# A nanobody against a Ruminococcus acyl carrier protein

The target was an acyl carrier protein from Ruminococcus, and the binder was a nanobody. All structures and binding effects described here were computed, not measured.

Target sequence: MNNAIADQIKKMLVENLRIPENILTYDSELFGDEIGLDSIDSIEIVAGIDTLFGIDMTGADREHFQSIRALTEYVESKQG

Starting design: QVQLVESGGGSVQPGESLRLSCQASGRSSSLNRMAWYRQAPGKQRELVARIARWGRTYYGDSAWGRFTISRDNTRNTVYLQMTSLNVEDTAVYYCNGLRGDEDDIFADEEYWGRGTQVTVSS

Residues are numbered sequentially along each chain, without an antibody numbering scheme.

The starting design used all three binding loops. CDR1 lay against the target's acidic stretch around Asp38. CDR2 covered the target loop from Arg18 to Pro20 and reached Ile35 and Glu44. CDR3 rested on the target's Phe31, Ser39, Arg62 and Phe65. Every replacement below was made in the binder, on the running best.

## Arg33→Tyr and Glu102→Tyr

Binder Arg33 formed salt bridges with the target's Asp38 and Asp41, while Glu102 lay against target Gly32, near the like-charged Glu29. With both replaced by tyrosine, predicted binding was far worse, and no reliable pose emerged. Losing the salt bridges may have contributed, but the two effects could not be separated.

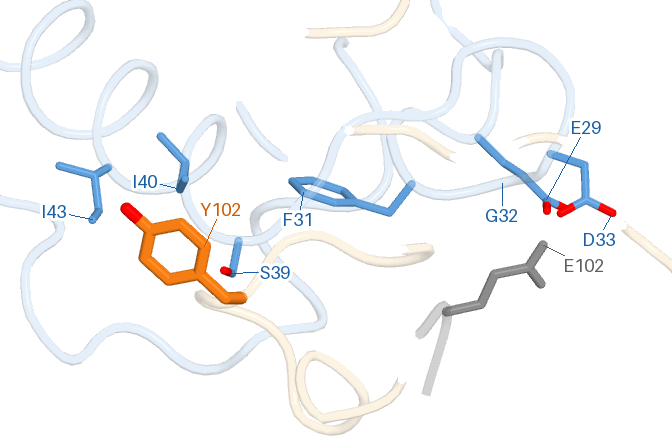
Glu102→Tyr is shown with the variant laid onto the earlier pose, near target Glu29, Phe31 and Gly32 (old side chain gray, new orange, target residues blue). Here and below, any dashes link polar atoms that lie close in one sampled model; a bond that most other predictions lack is treated as absent in the text.

## Ile105→Asp

Ile105 in CDR3 nestled against the target's Phe31, Arg62 and Phe65. The aspartate variant was judged far worse in modelled binding and could not be placed with confidence. A carboxylate beside two aromatic rings probably gave up water without replacing the hydrophobic contact.

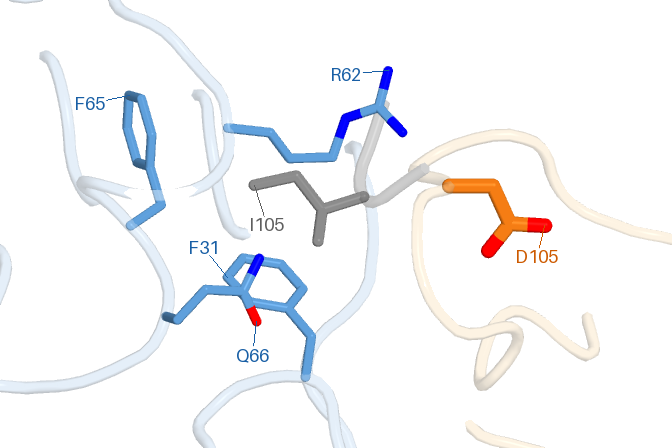
Ile105→Asp is shown with target Phe31, Arg62, Phe65 and Gln66.

## Asp104→Tyr

Asp104 in CDR3 only grazed the target's Arg62. Tyrosine here was predicted to lower affinity greatly, again leaving the pose uncertain. So faint a contact did not explain the loss, though the aspartate may have supported the loop's shape.

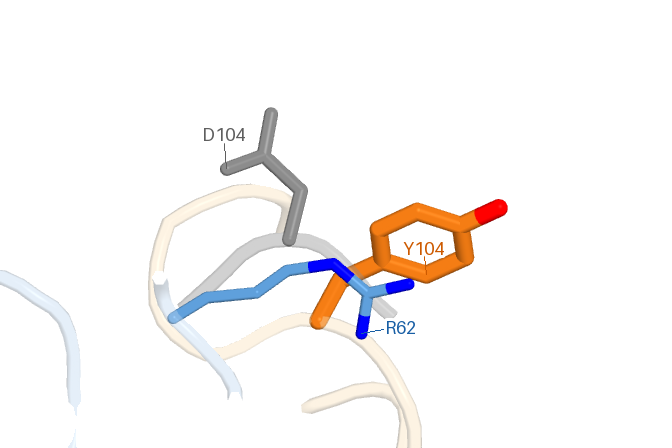
Asp104→Tyr is shown beside target Arg62.

## Asn32→Ser

Binder Asn32 in CDR1 hydrogen-bonded to the backbone of target Gly36 and Leu37 and leaned on Asp38. With serine, computed binding improved, and this design became the running best.

Ser32 hydrogen-bonded to Asp38. Elsewhere, Arg56 gained contact with target Arg18, and Glu102 with target Phe31 and Gln66. The smaller polar side chain may have let the neighbouring loops settle closer.

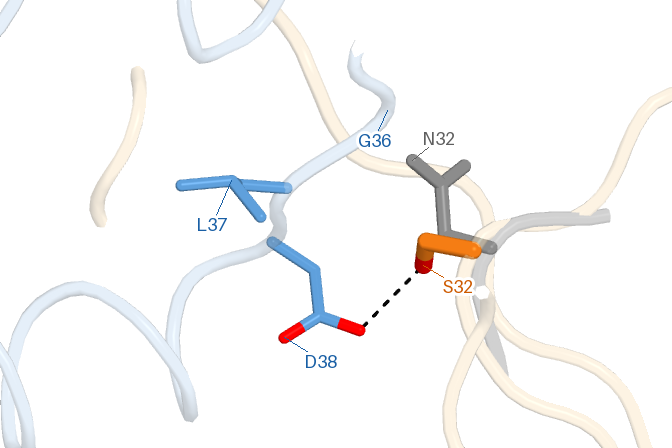
Asn32→Ser is shown with target Gly36, Leu37 and Asp38.

## Arg33→Asn and Leu98→Pro

This design replaced the salt-bridging Arg33 together with Leu98, a CDR3 residue that brushed target Asp38 and Ile40. The predicted outcome was a decline in binding.

Asn33 hydrogen-bonded to target Asp38 and Asp41, and Pro98 scarcely met Asp38. Trp54 lost its packing against target Ile35, and Glu102 lost its newly gained contacts. Either the missing charge or a backbone constrained by proline could have been responsible.

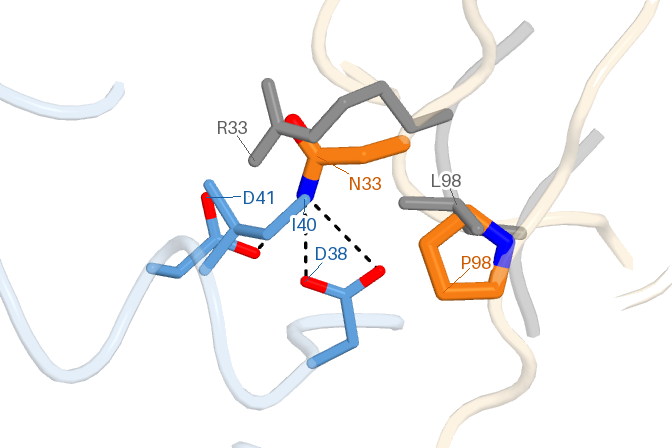
Arg33→Asn and Leu98→Pro are shown with target Asp38, Ile40 and Asp41.

## Gly100→Val

Gly100 in CDR3 lay at the fringe of target Leu37 and Asp38. Valine had essentially no predicted effect on binding and was not kept. It packed against target Phe31 and Asp38, but Glu102 lost contact with Phe31 and Gly32, so gains and losses may have cancelled.

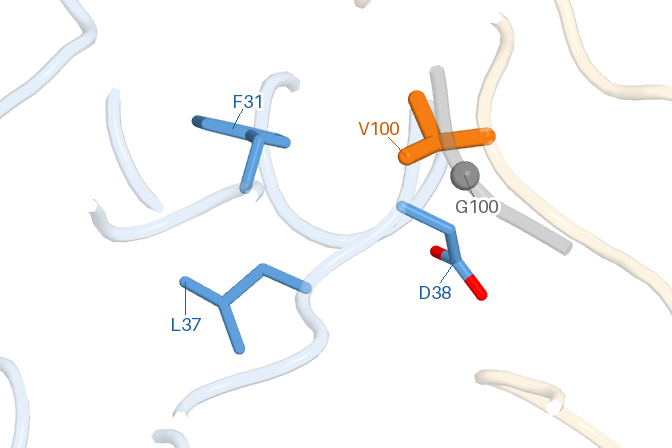
Gly100→Val is shown with target Phe31, Leu37 and Asp38.

## Arg53→Leu

Arg53 in CDR2 hydrogen-bonded to the backbone of target Asp33 and Glu34. Compared with the running best, the leucine variant was predicted to bind less well. Leu53 simply rested on target Gly36. Its side chain had no hydrogen-bond donors, which likely made it a poor partner for this acidic loop.

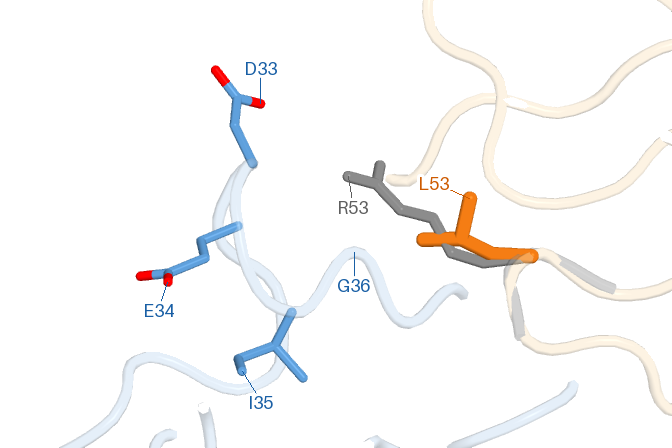
Arg53→Leu is shown with target Asp33, Glu34, Ile35 and Gly36.

## Asp103→Met

Asp103 in CDR3 hydrogen-bonded to target Arg62 through its own backbone. Methionine was expected to preserve affinity and was not carried forward. The bond survived, presumably because it did not depend on the side chain.

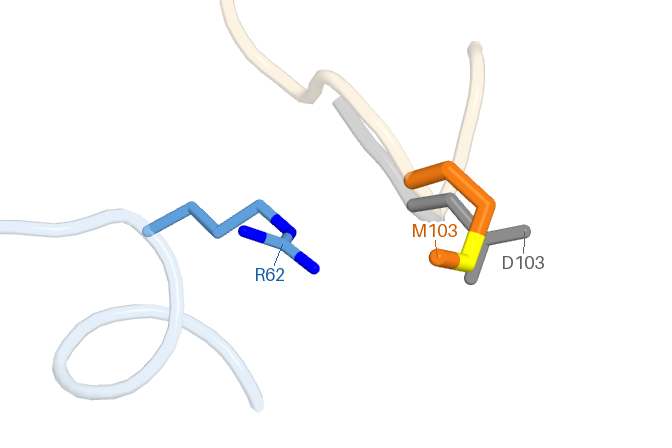
Asp103→Met is shown beside target Arg62.

## Glu102→Pro and Asp103→Glu

Glu102 touched target Phe31 and Gly32, made a backbone hydrogen bond to Gln66 and sat near Glu29. Asp103 held its backbone bond to Arg62. Replacing both improved modelled binding, giving a new running best.

Pro102 kept the Phe31 and Gln66 contacts without the like-charge pairing, and Glu103 added a salt bridge to Arg62. Relieved repulsion, a stiffer loop or the new bridge could each have helped.

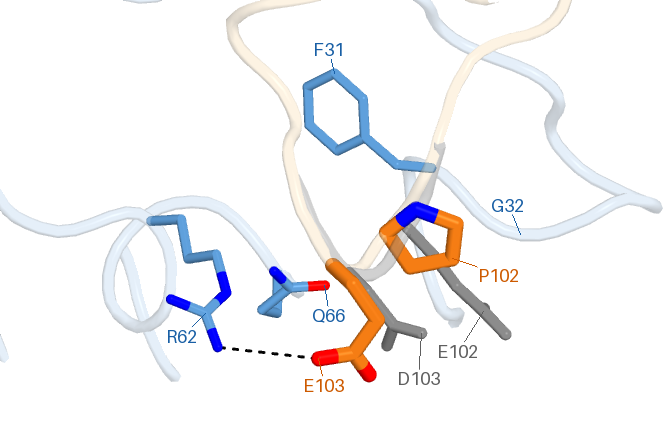
Glu102→Pro and Asp103→Glu are shown with target Phe31, Gly32, Arg62 and Gln66.

## Leu98→Ala

Leu98, still only skimming target Asp38 and Ile40, was shortened to alanine. The computed result was an improvement, and the replacement was carried forward.

Ala98 made no lasting contact with the target. Binder Arg50 now reached Ile40, and Arg33 packed against Asp38 while losing its bridge to Asp41. Ser32 switched its hydrogen bond from Asp38 to the Gly36 backbone. Removing bulk may have let these neighbours fit better.

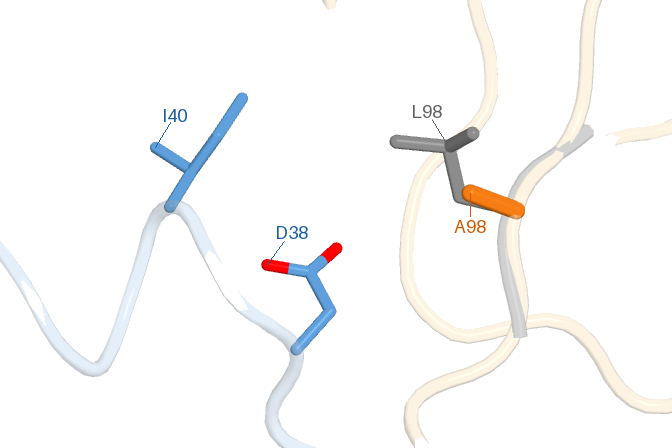
Leu98→Ala is shown with target Asp38 and Ile40.

## Gly100→Tyr

Gly100 now lightly touched target Phe31, Leu37 and Asp38. The predicted effect of tyrosine on binding was unfavorable.

Tyr100 packed against Phe31, but Pro102 lost its contacts with Phe31 and Gln66, and Glu103 lost its salt bridge. The ring probably displaced the loop more than the earlier, tolerated valine had.

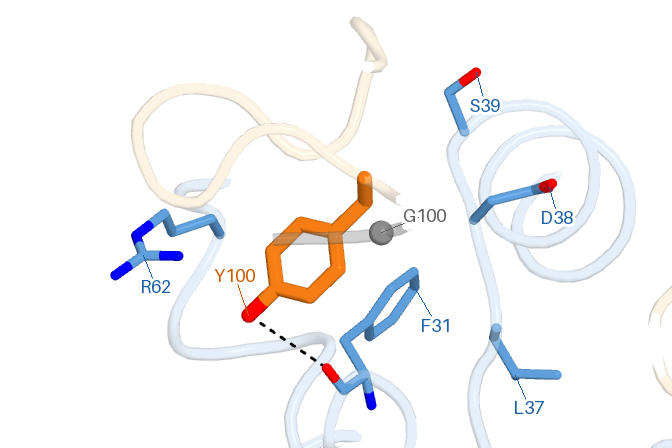
Gly100→Tyr is shown with target Phe31, Leu37, Asp38 and Arg62.

## Arg33→Lys

Binder Arg33 packed against target Asp38 and Ile40 and formed a salt bridge with Asp38. The lysine variant was judged far worse in predicted binding.

Lys33 hardly reached either residue, despite keeping the positive charge. Arginine's longer reach and flat guanidinium group, which can offer paired hydrogen bonds to a carboxylate, probably mattered more than charge alone.

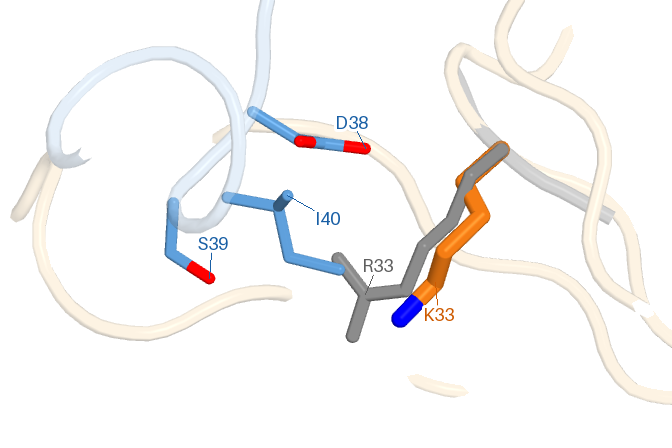
Arg33→Lys is shown with target Asp38, Ser39 and Ile40.

## Arg33→Asn and Trp54→Tyr

Arg33 was replaced alongside Trp54, which covered target Arg18, Ile19, Pro20, Ile23 and Ile35 and hydrogen-bonded to the Ile35 backbone. The pair was predicted to lower affinity.

Tyr54 kept those contacts, and Asn33 again hydrogen-bonded to Asp38 and Asp41 without a salt bridge. Arg53 lost its bond to target Glu34. Both Asn33 designs fared worse, though less so than the lysine design, perhaps because asparagine stayed engaged. Neither tested it alone.

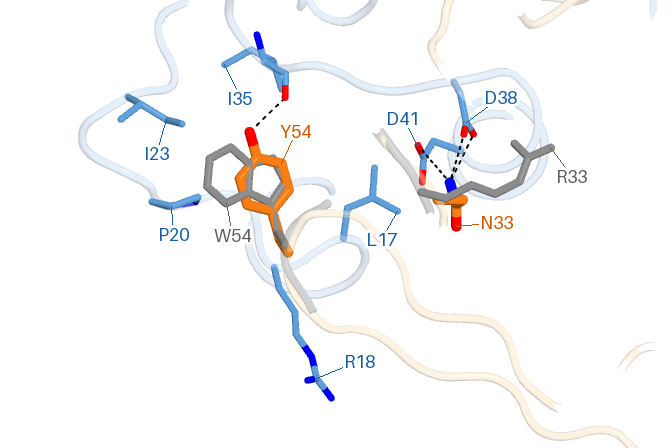
Trp54→Tyr and Arg33→Asn are shown with target Arg18, Pro20, Ile23, Ile35, Asp38 and Asp41.

## Glu103→Gly

Glu103 held target Arg62 by both a backbone hydrogen bond and a salt bridge. With glycine, computed binding was about unchanged, and the running best stood.

The backbone bond remained, while the salt bridge and Phe106's contact with Arg62 disappeared. The bridge therefore seemed dispensable, hinting that Pro102 mattered more in the earlier paired replacement.

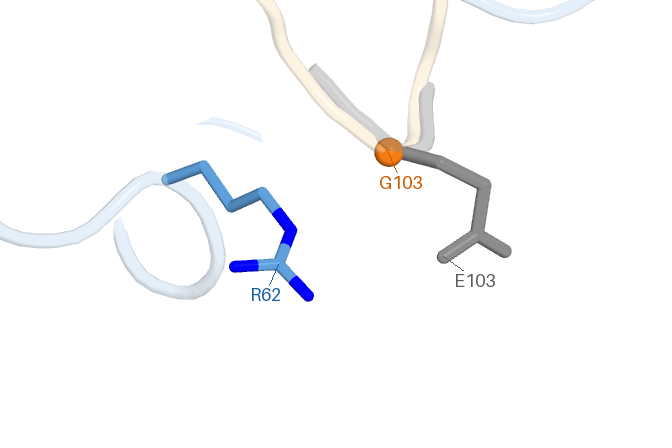
Glu103→Gly is shown beside target Arg62.

## Arg33→Ile and Gly55→Trp

This design changed Arg33, the partner of target Asp38, and Gly55, whose backbone hydrogen-bonded to target Arg18. The modelled outcome was a steep decline, with no dependable pose. Isoleucine could not pair with a carboxylate, and tryptophan may have crowded the CDR2 turn, but the loss could not be assigned to either.

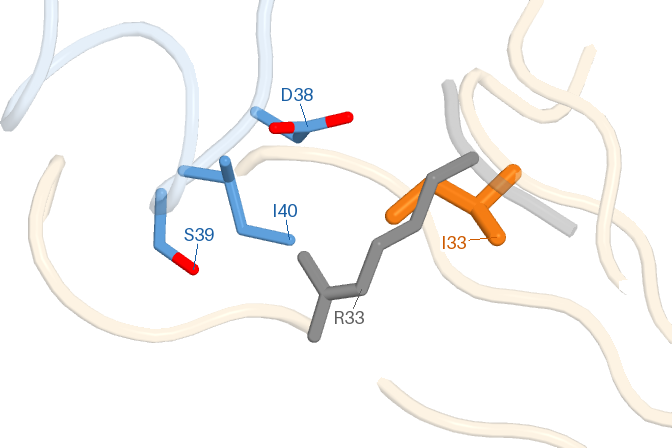
Arg33→Ile is shown with target Asp38, Ser39 and Ile40.

## Phe106→Ile

Phe106 in CDR3 lay against target Arg62 and Phe65. Isoleucine had no clear effect on predicted binding and was not kept. Ile106 lost both contacts and only grazed Ser39, suggesting that the ring contributed little, unlike its neighbour Ile105.

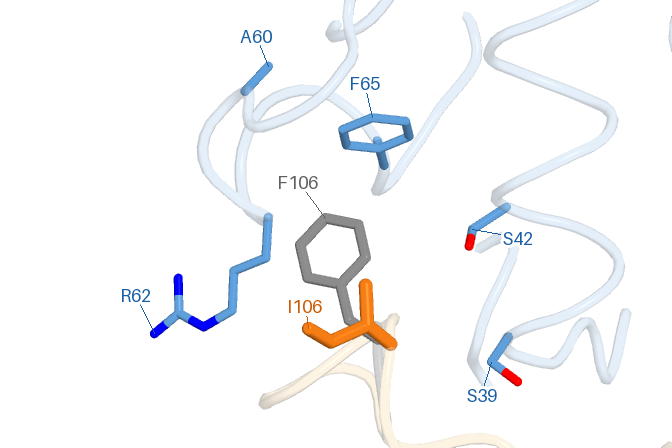
Phe106→Ile is shown with target Ser39, Ser42, Arg62 and Phe65.

## The overall best design

The best design carried Asn32→Ser, Leu98→Ala, Glu102→Pro and Asp103→Glu. It was predicted to bind far better than the start, with a confidently modelled interface.

Final design: QVQLVESGGGSVQPGESLRLSCQASGRSSSLSRMAWYRQAPGKQRELVARIARWGRTYYGDSAWGRFTISRDNTRNTVYLQMTSLNVEDTAVYYCNGARGDPEDIFADEEYWGRGTQVTVSS

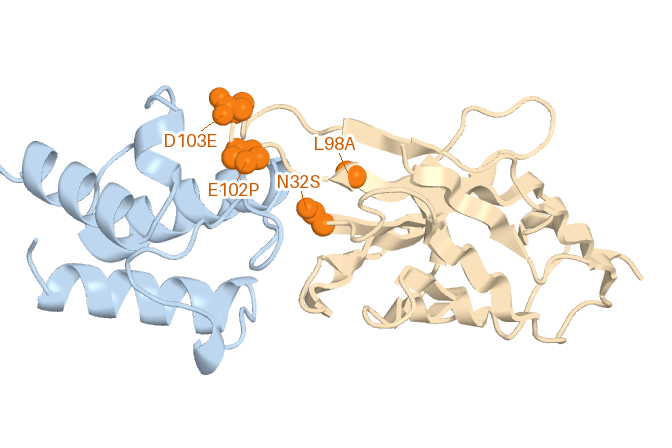
The final complex is shown with the target pale blue, the binder pale orange and the side chains that differ from the start as orange spheres.

## What this target wants from a binder

The predictions favored arginine at binder position 33, facing target Asp38 and Ile40, and arginine at 53, bonding to the backbone of target Asp33 and Glu34. They also favored hydrophobic Ile105 against target Phe31 and Phe65, and keeping Asp104 despite its slight contact. Trp54 covered the target patch around Ile19, Pro20 and Ile35, with Gly55 and Arg56 beside it, though none of these was tested alone.

Around this core, the predictions favored small side chains, with serine at 32 and alanine at 98, and proline at 102 when paired with glutamate at 103. Position 103 otherwise seemed to work through its backbone, and 106 tolerated isoleucine. The choices to avoid, by the same predictions, were lysine at 33, leucine at 53, tyrosine at 100 or 104, and aspartate at 105.